# Fitting a minibinder to a Janibacter pilus assembly protein

How do you grip a surface that offers so few charges? This site on a Janibacter pilus assembly protein is largely helical and greasy, with occasional polar groups that need partners once water is pushed aside.

The target sequence: MLILLLGTQAAMYYHARSVAIGAAADGARAQSLERAAGGDGASAAYSFITQAGGDDVLRGARVNASHSTTSATVTVSGTSMSLIPGWDPSVTQSATVPLERITQ

The starting 89-residue minibinder: MHEIEKVFKKYEKKLEKILEKAKKGEKLSKKAYEVLILAFAATIYAALAIAEGYEAGLNISEKAKKIHKLKAKVQKLAVEATKEILKNN

Predicted structure:
Amino acid sequence: MLILLLGTQAAMYYHARSVAIGAAADGARAQSLERAAGGDGASAAYSFITQAGGDDVLRGARVNASHSTTSATVTVSGTSMSLIPGWDPSVTQSATVPLERITQ
Amino acid sequence: MHEIEKVFKKYEKKLEKILEKAKKGEKLSKKAYEVLILAFAATIYAALAIAEGYEAGLNISEKAKKIHKLKAKVQKLAVEATKEILKNN
Repeated sequence: MLILLLGTQAAMYYHARSVAIGAAADGARAQSLERAAGGDGASAAYSFITQAGGDDVLRGARVNASHSTTSATVTVSGTSMSLIPGWDPSVTQSATVPLERITQ
Repeated sequence: MHEIEKVFKKYEKKLEKILEKAKKGEKLSKKAYEVLILAFAATIYAALAIAEGYEAGLNISEKAKKIHKLKAKVQKLAVEATKEILKNN
């Protein structure tokens, strides 16, 4: 009984974490492209989350995309599902990718 | 990819049966509990493998999305079955 509860909770948490990692990585890669528009990184991250299972996996997902002169950073946050009332395990993952330069 | 899809689809069918029995309040066999644990282990393994691929910088986006969607369905069935089992205890 306890093992089943712990296994279920672990599965939900690691699944949410893995989706957040992938979403952040895909978002950062998309935002790093030389023709990327503002918001392209966040759009790619949200699309990844939706295709990966949406709220069934990463609940209340929020994506922040930013960039500097040299890199793009995407941060994905949300919660995993929980069988423990009152406890919403949080997940936050960031990825940073160097900007693609325009060269001729 | 074909092998992973076969594995998850097999667990999906088994978990649907387990969930229906749990919803009816039926007692589950030891084999049913083993199926639940193995399904959770498989979904955890797949999630960790995908995360490692991304952290290694691999471009696995399309494969990852397909695998996550398949495992999300298996995980949802396993979670719902677990919730019903806990209610019956």

All structures and binding effects here are computed, not measured, and may be mistaken.

The binder meets the target with its second and third helices. Each mutant is made from the incumbent, the best design so far, and its mutations carry forward only if it takes over. Residues belong to the binder unless marked as the target's.

## Along the target helix

Tighter or looser binding after K to M at position 65 and T to W at position 82? Neither, the prediction says. On the third helix, M65 adds target A52 to its neighbors, while W82 reaches target M1 and L5 and keeps a hydrogen bond to target T8. Contacts lost elsewhere may offset these gains.

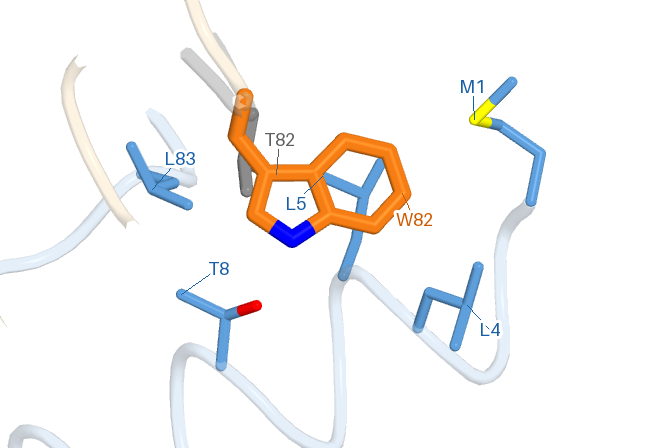
T to W at position 82, old side chain gray and new orange, with target M1, L4, L5 and T8 in blue. Here and below, any dashes link polar atoms that lie close in one sampled model; some don't hold up in repeat predictions, and the text doesn't count them.

Does T to H at position 43 compromise recognition of the target? No, predicted recognition improves, making this the incumbent. On the second helix, threonine only grazes target A11, and the longer histidine brushes target H15 too. H68 also gains a backbone hydrogen bond to target H15, so the benefit may be partly indirect.

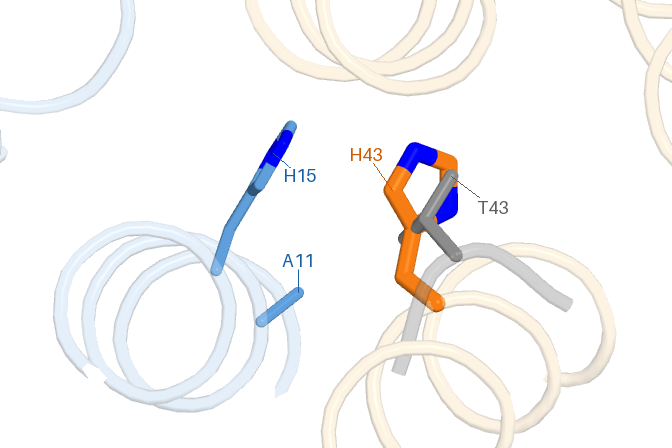
T to H at position 43, beside target A11 and H15.

Do K to L at position 71 and Q to S at position 75 do anything to binding at all? Yes, they are predicted to strengthen it, and both stay. L71 still lies against target H15, and S75 keeps target M12 but drops glutamine's hydrogen bond to that histidine. H43 now bonds to it instead, perhaps because the shorter side chains leave room.

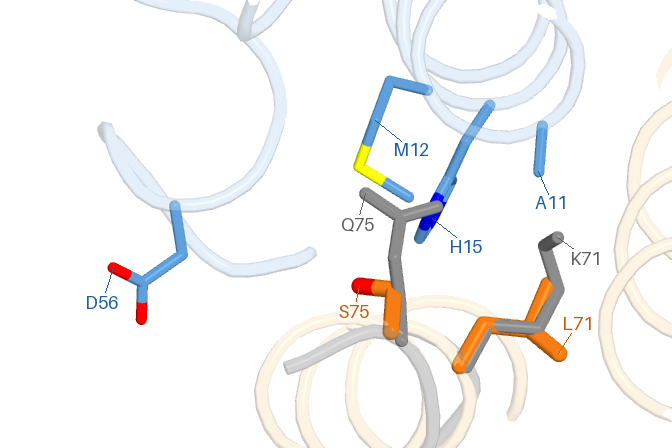
Q to S at position 75 and K to L at position 71, near target M12 and H15.

How would binding shift with I to E at position 50, A to N at position 72 and V to I at position 79? It would likely weaken sharply. No reliable bound structure emerges, so the cause is uncertain. Beforehand, V79 touches target M12, while I50 and A72 skim the target. Added charge or bulk may fit poorly there.

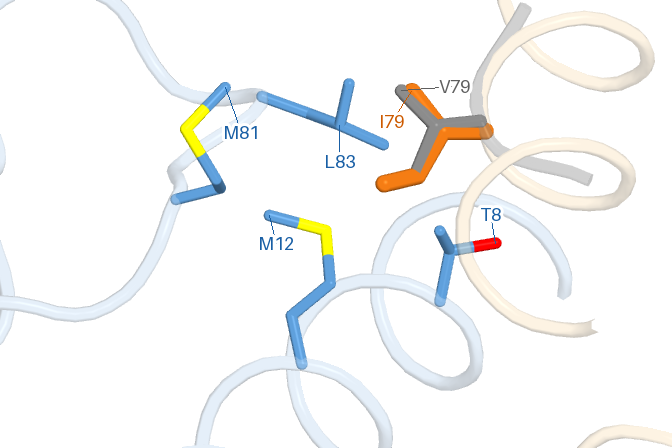
V to I at position 79, with target T8, M12, M81 and L83.

## Opposite target G7 and T8

Is binding tighter or looser after K to A at position 31 and F to Y at position 40? Tighter, as modelled, and this mutant takes over. Position 31 makes no lasting contact either way. Tyrosine keeps a ring against target G7, T8 and A11, lets go of target L4, and replaces T82 as hydrogen-bond partner to target T8. A ring with a polar tip plausibly suits this patch of small residues.

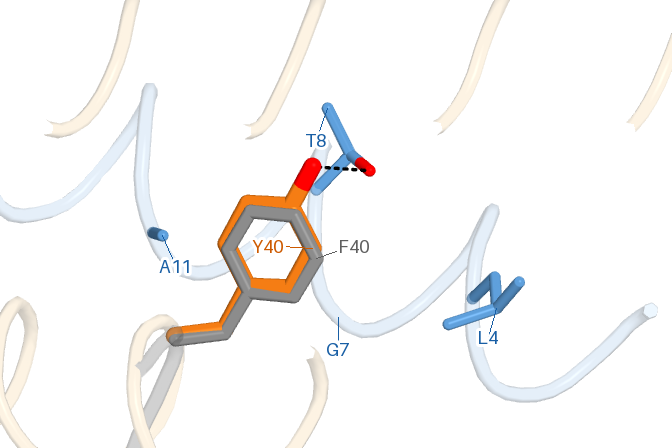
F to Y at position 40, facing target L4, G7, T8 and A11.

Do Y to E at position 40, A to G at position 51 and K to Q at position 83 compromise recognition? Yes, predicted recognition suffers. E40 still hydrogen-bonds to target T8 but loses target A11, G51 loosens its contact with target S18, and Q83 keeps target L83. Lost nonpolar contact is a likely cause, and glycine may also destabilize the helix.

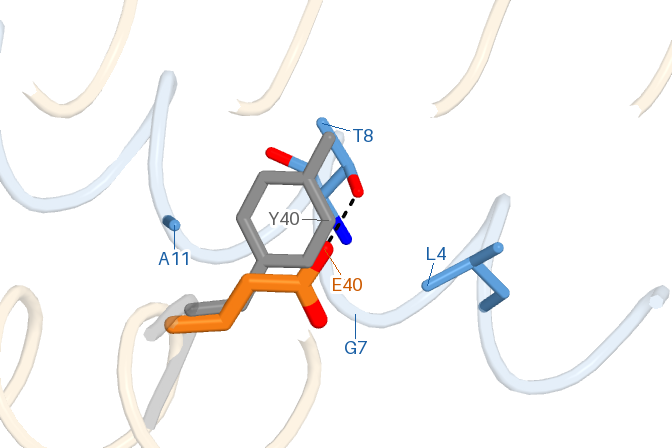
Y to E at position 40, facing target L4, G7, T8 and A11.

## Around target H15 and F48

Do H to Y at position 68 and K to L at position 76 affect binding at all? Yes, they are expected to weaken it. Y68 keeps histidine's neighbors but loses its hydrogen bond to target H15. L76 settles against target D56, putting a greasy group where a positive charge lay near that acid. Either could be costly.

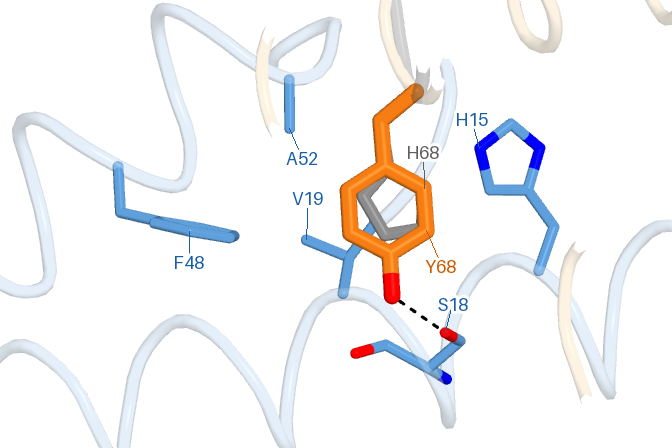
H to Y at position 68, among target H15, S18, V19, F48 and A52.

What would happen with K to D at position 27, I to A at position 60 and H to Y at position 68? Binding would probably strengthen, and all three join the incumbent. Positions 27 and 60 make no steady contact before or after. Y68 rests against target S18, V19, F48 and A52 without histidine's hydrogen bonds. The binder shifts, bringing A32 and V35 onto target L4 in place of Y33 and I37. Since Y68 also appears in the previous mutant, its value seems to depend on context.

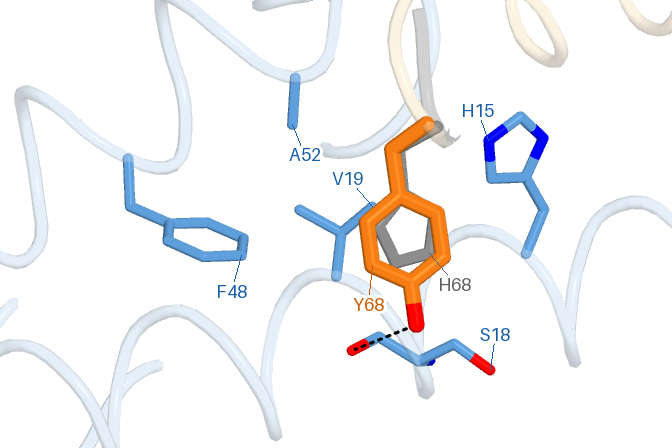
H to Y at position 68, with target H15, S18, V19, F48 and A52.

Tighter or looser after K to S at position 69? Neither, really, by prediction, so lysine stays. Both residues touch target A52, suggesting that this contact needs neither length nor charge.

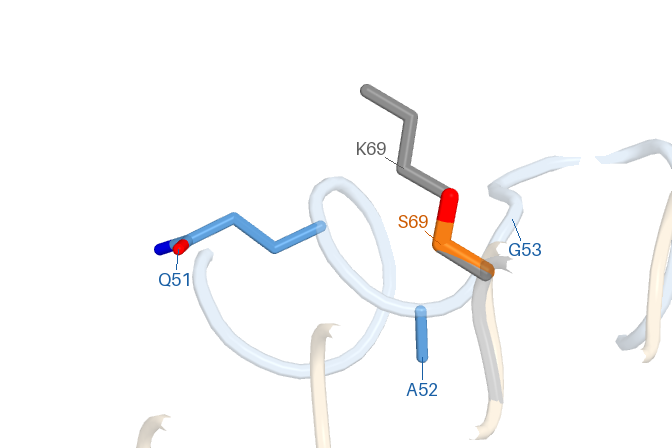
K to S at position 69, beside target Q51, A52 and G53.

Does recognition suffer with H to N at position 43 and L to I at position 71? Yes, severely, in the prediction. Both replacements still touch target H15, but N43 lacks histidine's hydrogen bond to the backbone of target A11. Asparagine may be too short, and isoleucine, branched near its backbone, may sit less comfortably in the helix. Their effects cannot be separated.

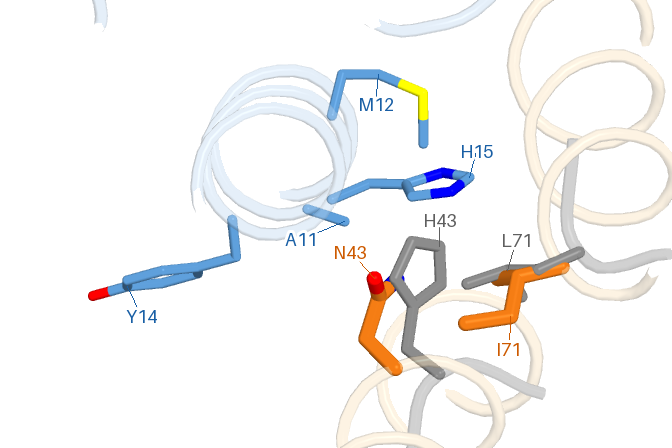
H to N at position 43 and L to I at position 71, near target A11 and H15.

## Target M12 and the margins of the interface

Do S to D at position 29 and A to L at position 39 do anything to binding? Yes, modelled binding strengthens, giving a new incumbent. Neither original residue holds a contact. D29 only brushes target M1, whereas L39 reaches target T8, A11 and M12. Leucine filling unused space is the likelier explanation, though it is not tested alone.

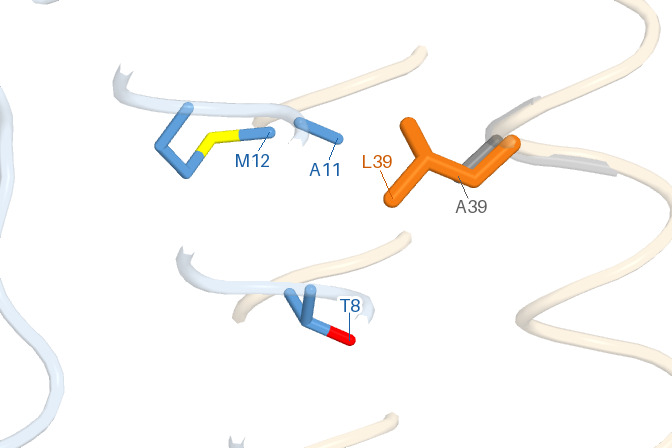
A to L at position 39, with target T8, A11 and M12.

How would binding respond to E to K at position 16 and A to S at position 56? It would probably not shift, and the incumbent stands. These positions, on the first and second helices, have no steady hold on the target in either form.

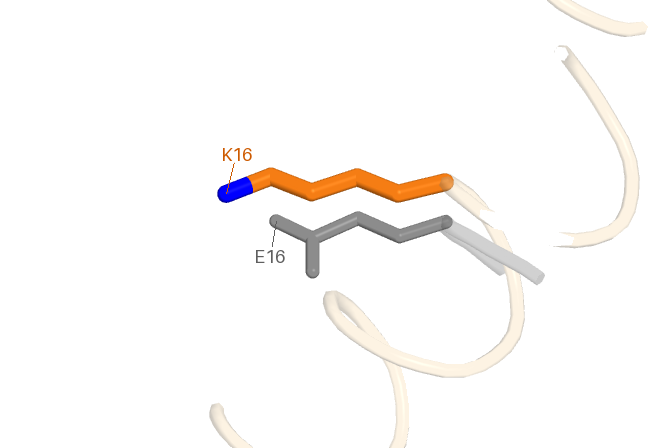
E to K at position 16, with no target residue close enough to draw.

A tighter or looser grip after I to V at position 50 and E to A at position 55? About the same, as computed. Neither second-helix position engages the target before or after, and a new hydrogen bond from K65 to target Q51 brings no evident benefit.

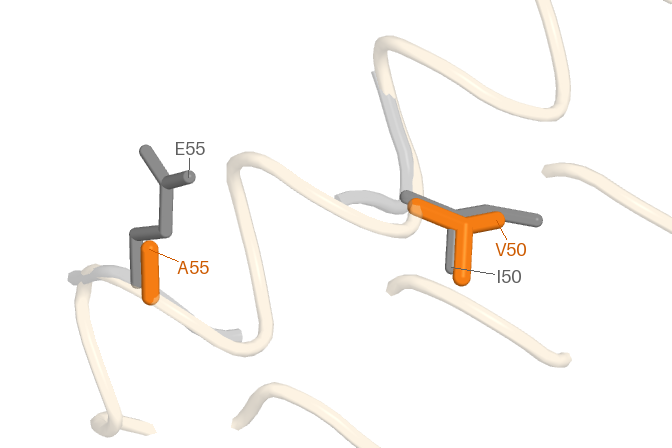
I to V at position 50 and E to A at position 55, with no target residue in range.

Do S to N at position 75 and N to G at position 89 compromise recognition? Yes, it is predicted to worsen. N75 keeps target M12 and adds a hydrogen bond to target H15, while G89, at the binder's tip, loses target M1. That loss, or crowding at position 75, may outweigh the new bond.

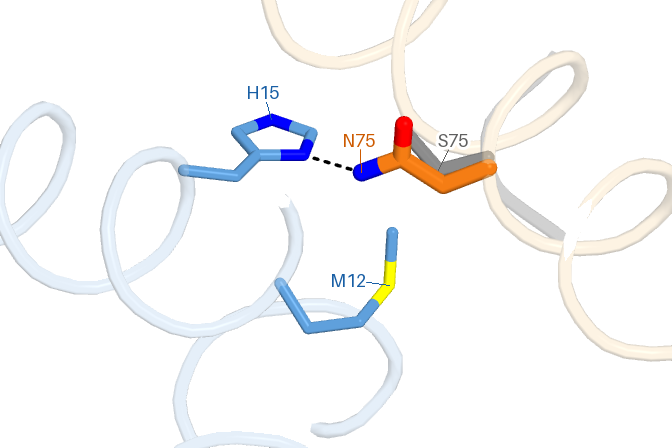
S to N at position 75, beside target M12 and H15.

Do E to K at position 20 and E to A at position 55 matter to binding? Not really, the prediction is neutral. The binder becomes more positive, but neither position has a stable target contact before or after.

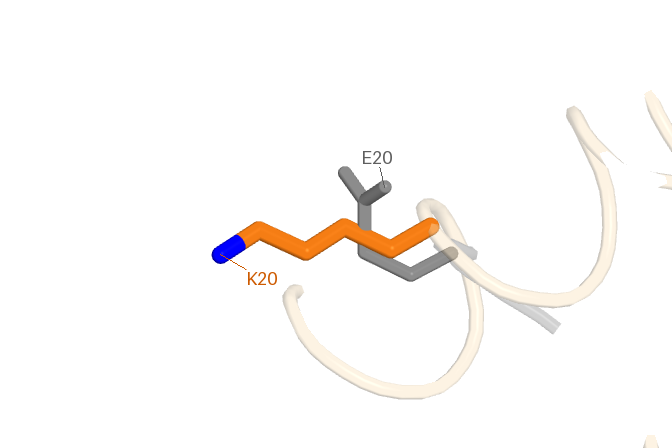
E to K at position 20, with no target residue nearby.

How would binding shift if the binder took on K to L at position 76 and N to Q at position 89? Probably very little, so neither is kept. L76 meets target D56 more closely than lysine does, Q89 preserves the contact with target M1, and S75 gains a hydrogen bond to target H15. Leucine beside the acid seems tolerable in this setting.

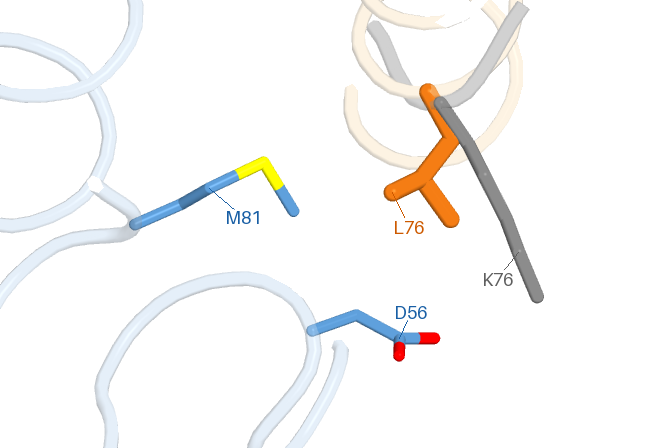
K to L at position 76, near target D56 and M81.

## The whole interface

The best design is the incumbent that acquires D29 and L39, and it is predicted to bind far better than the start. It also carries D27, A31, Y40, H43, A60, Y68, L71 and S75.

Its sequence: MHEIEKVFKKYEKKLEKILEKAKKGEDLDKAAYEVLILLYAAHIYAALAIAEGYEAGLNASEKAKKIYKLLAKVSKLAVEATKEILKNN

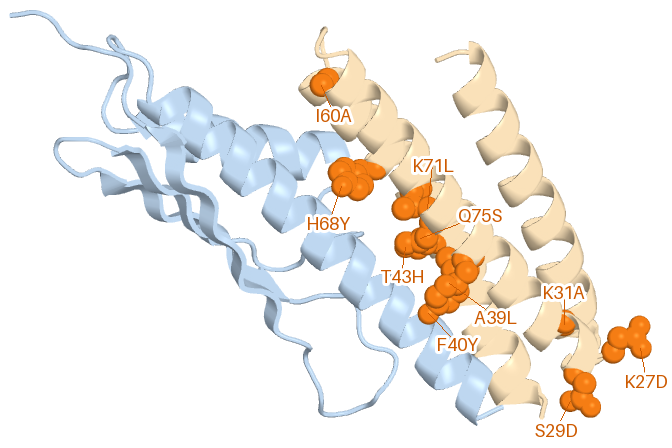
The final complex, target pale blue and binder pale orange, with side chains that differ from the start as orange spheres.

The predictions favor nonpolar coverage along the target helix. A32, V35, L36, I85 and L86 gather around target L4, while L39 and V79 meet target M12. Aromatic rings cover two patches: Y40 lies over target G7 and A11, and Y68, favored only alongside D27 and A60, meets target V19 and F48.

Among these contacts sit a few well-placed polar groups. H43 bonds to the backbone of target A11, S61 to target D26 and T82 to target T8. Around target H15, the preferred combination is histidine at position 43, leucine at 71 and a small serine at 75.

The changes to avoid, all seen only in combinations, include shortening H43, swapping the ring at position 40 for an acid, introducing glycine at contacting positions, and adding charge or bulk at positions 50, 72 and 79. An extra hydrogen bond is no guarantee of better predicted binding, so judge each one together with the packing around it.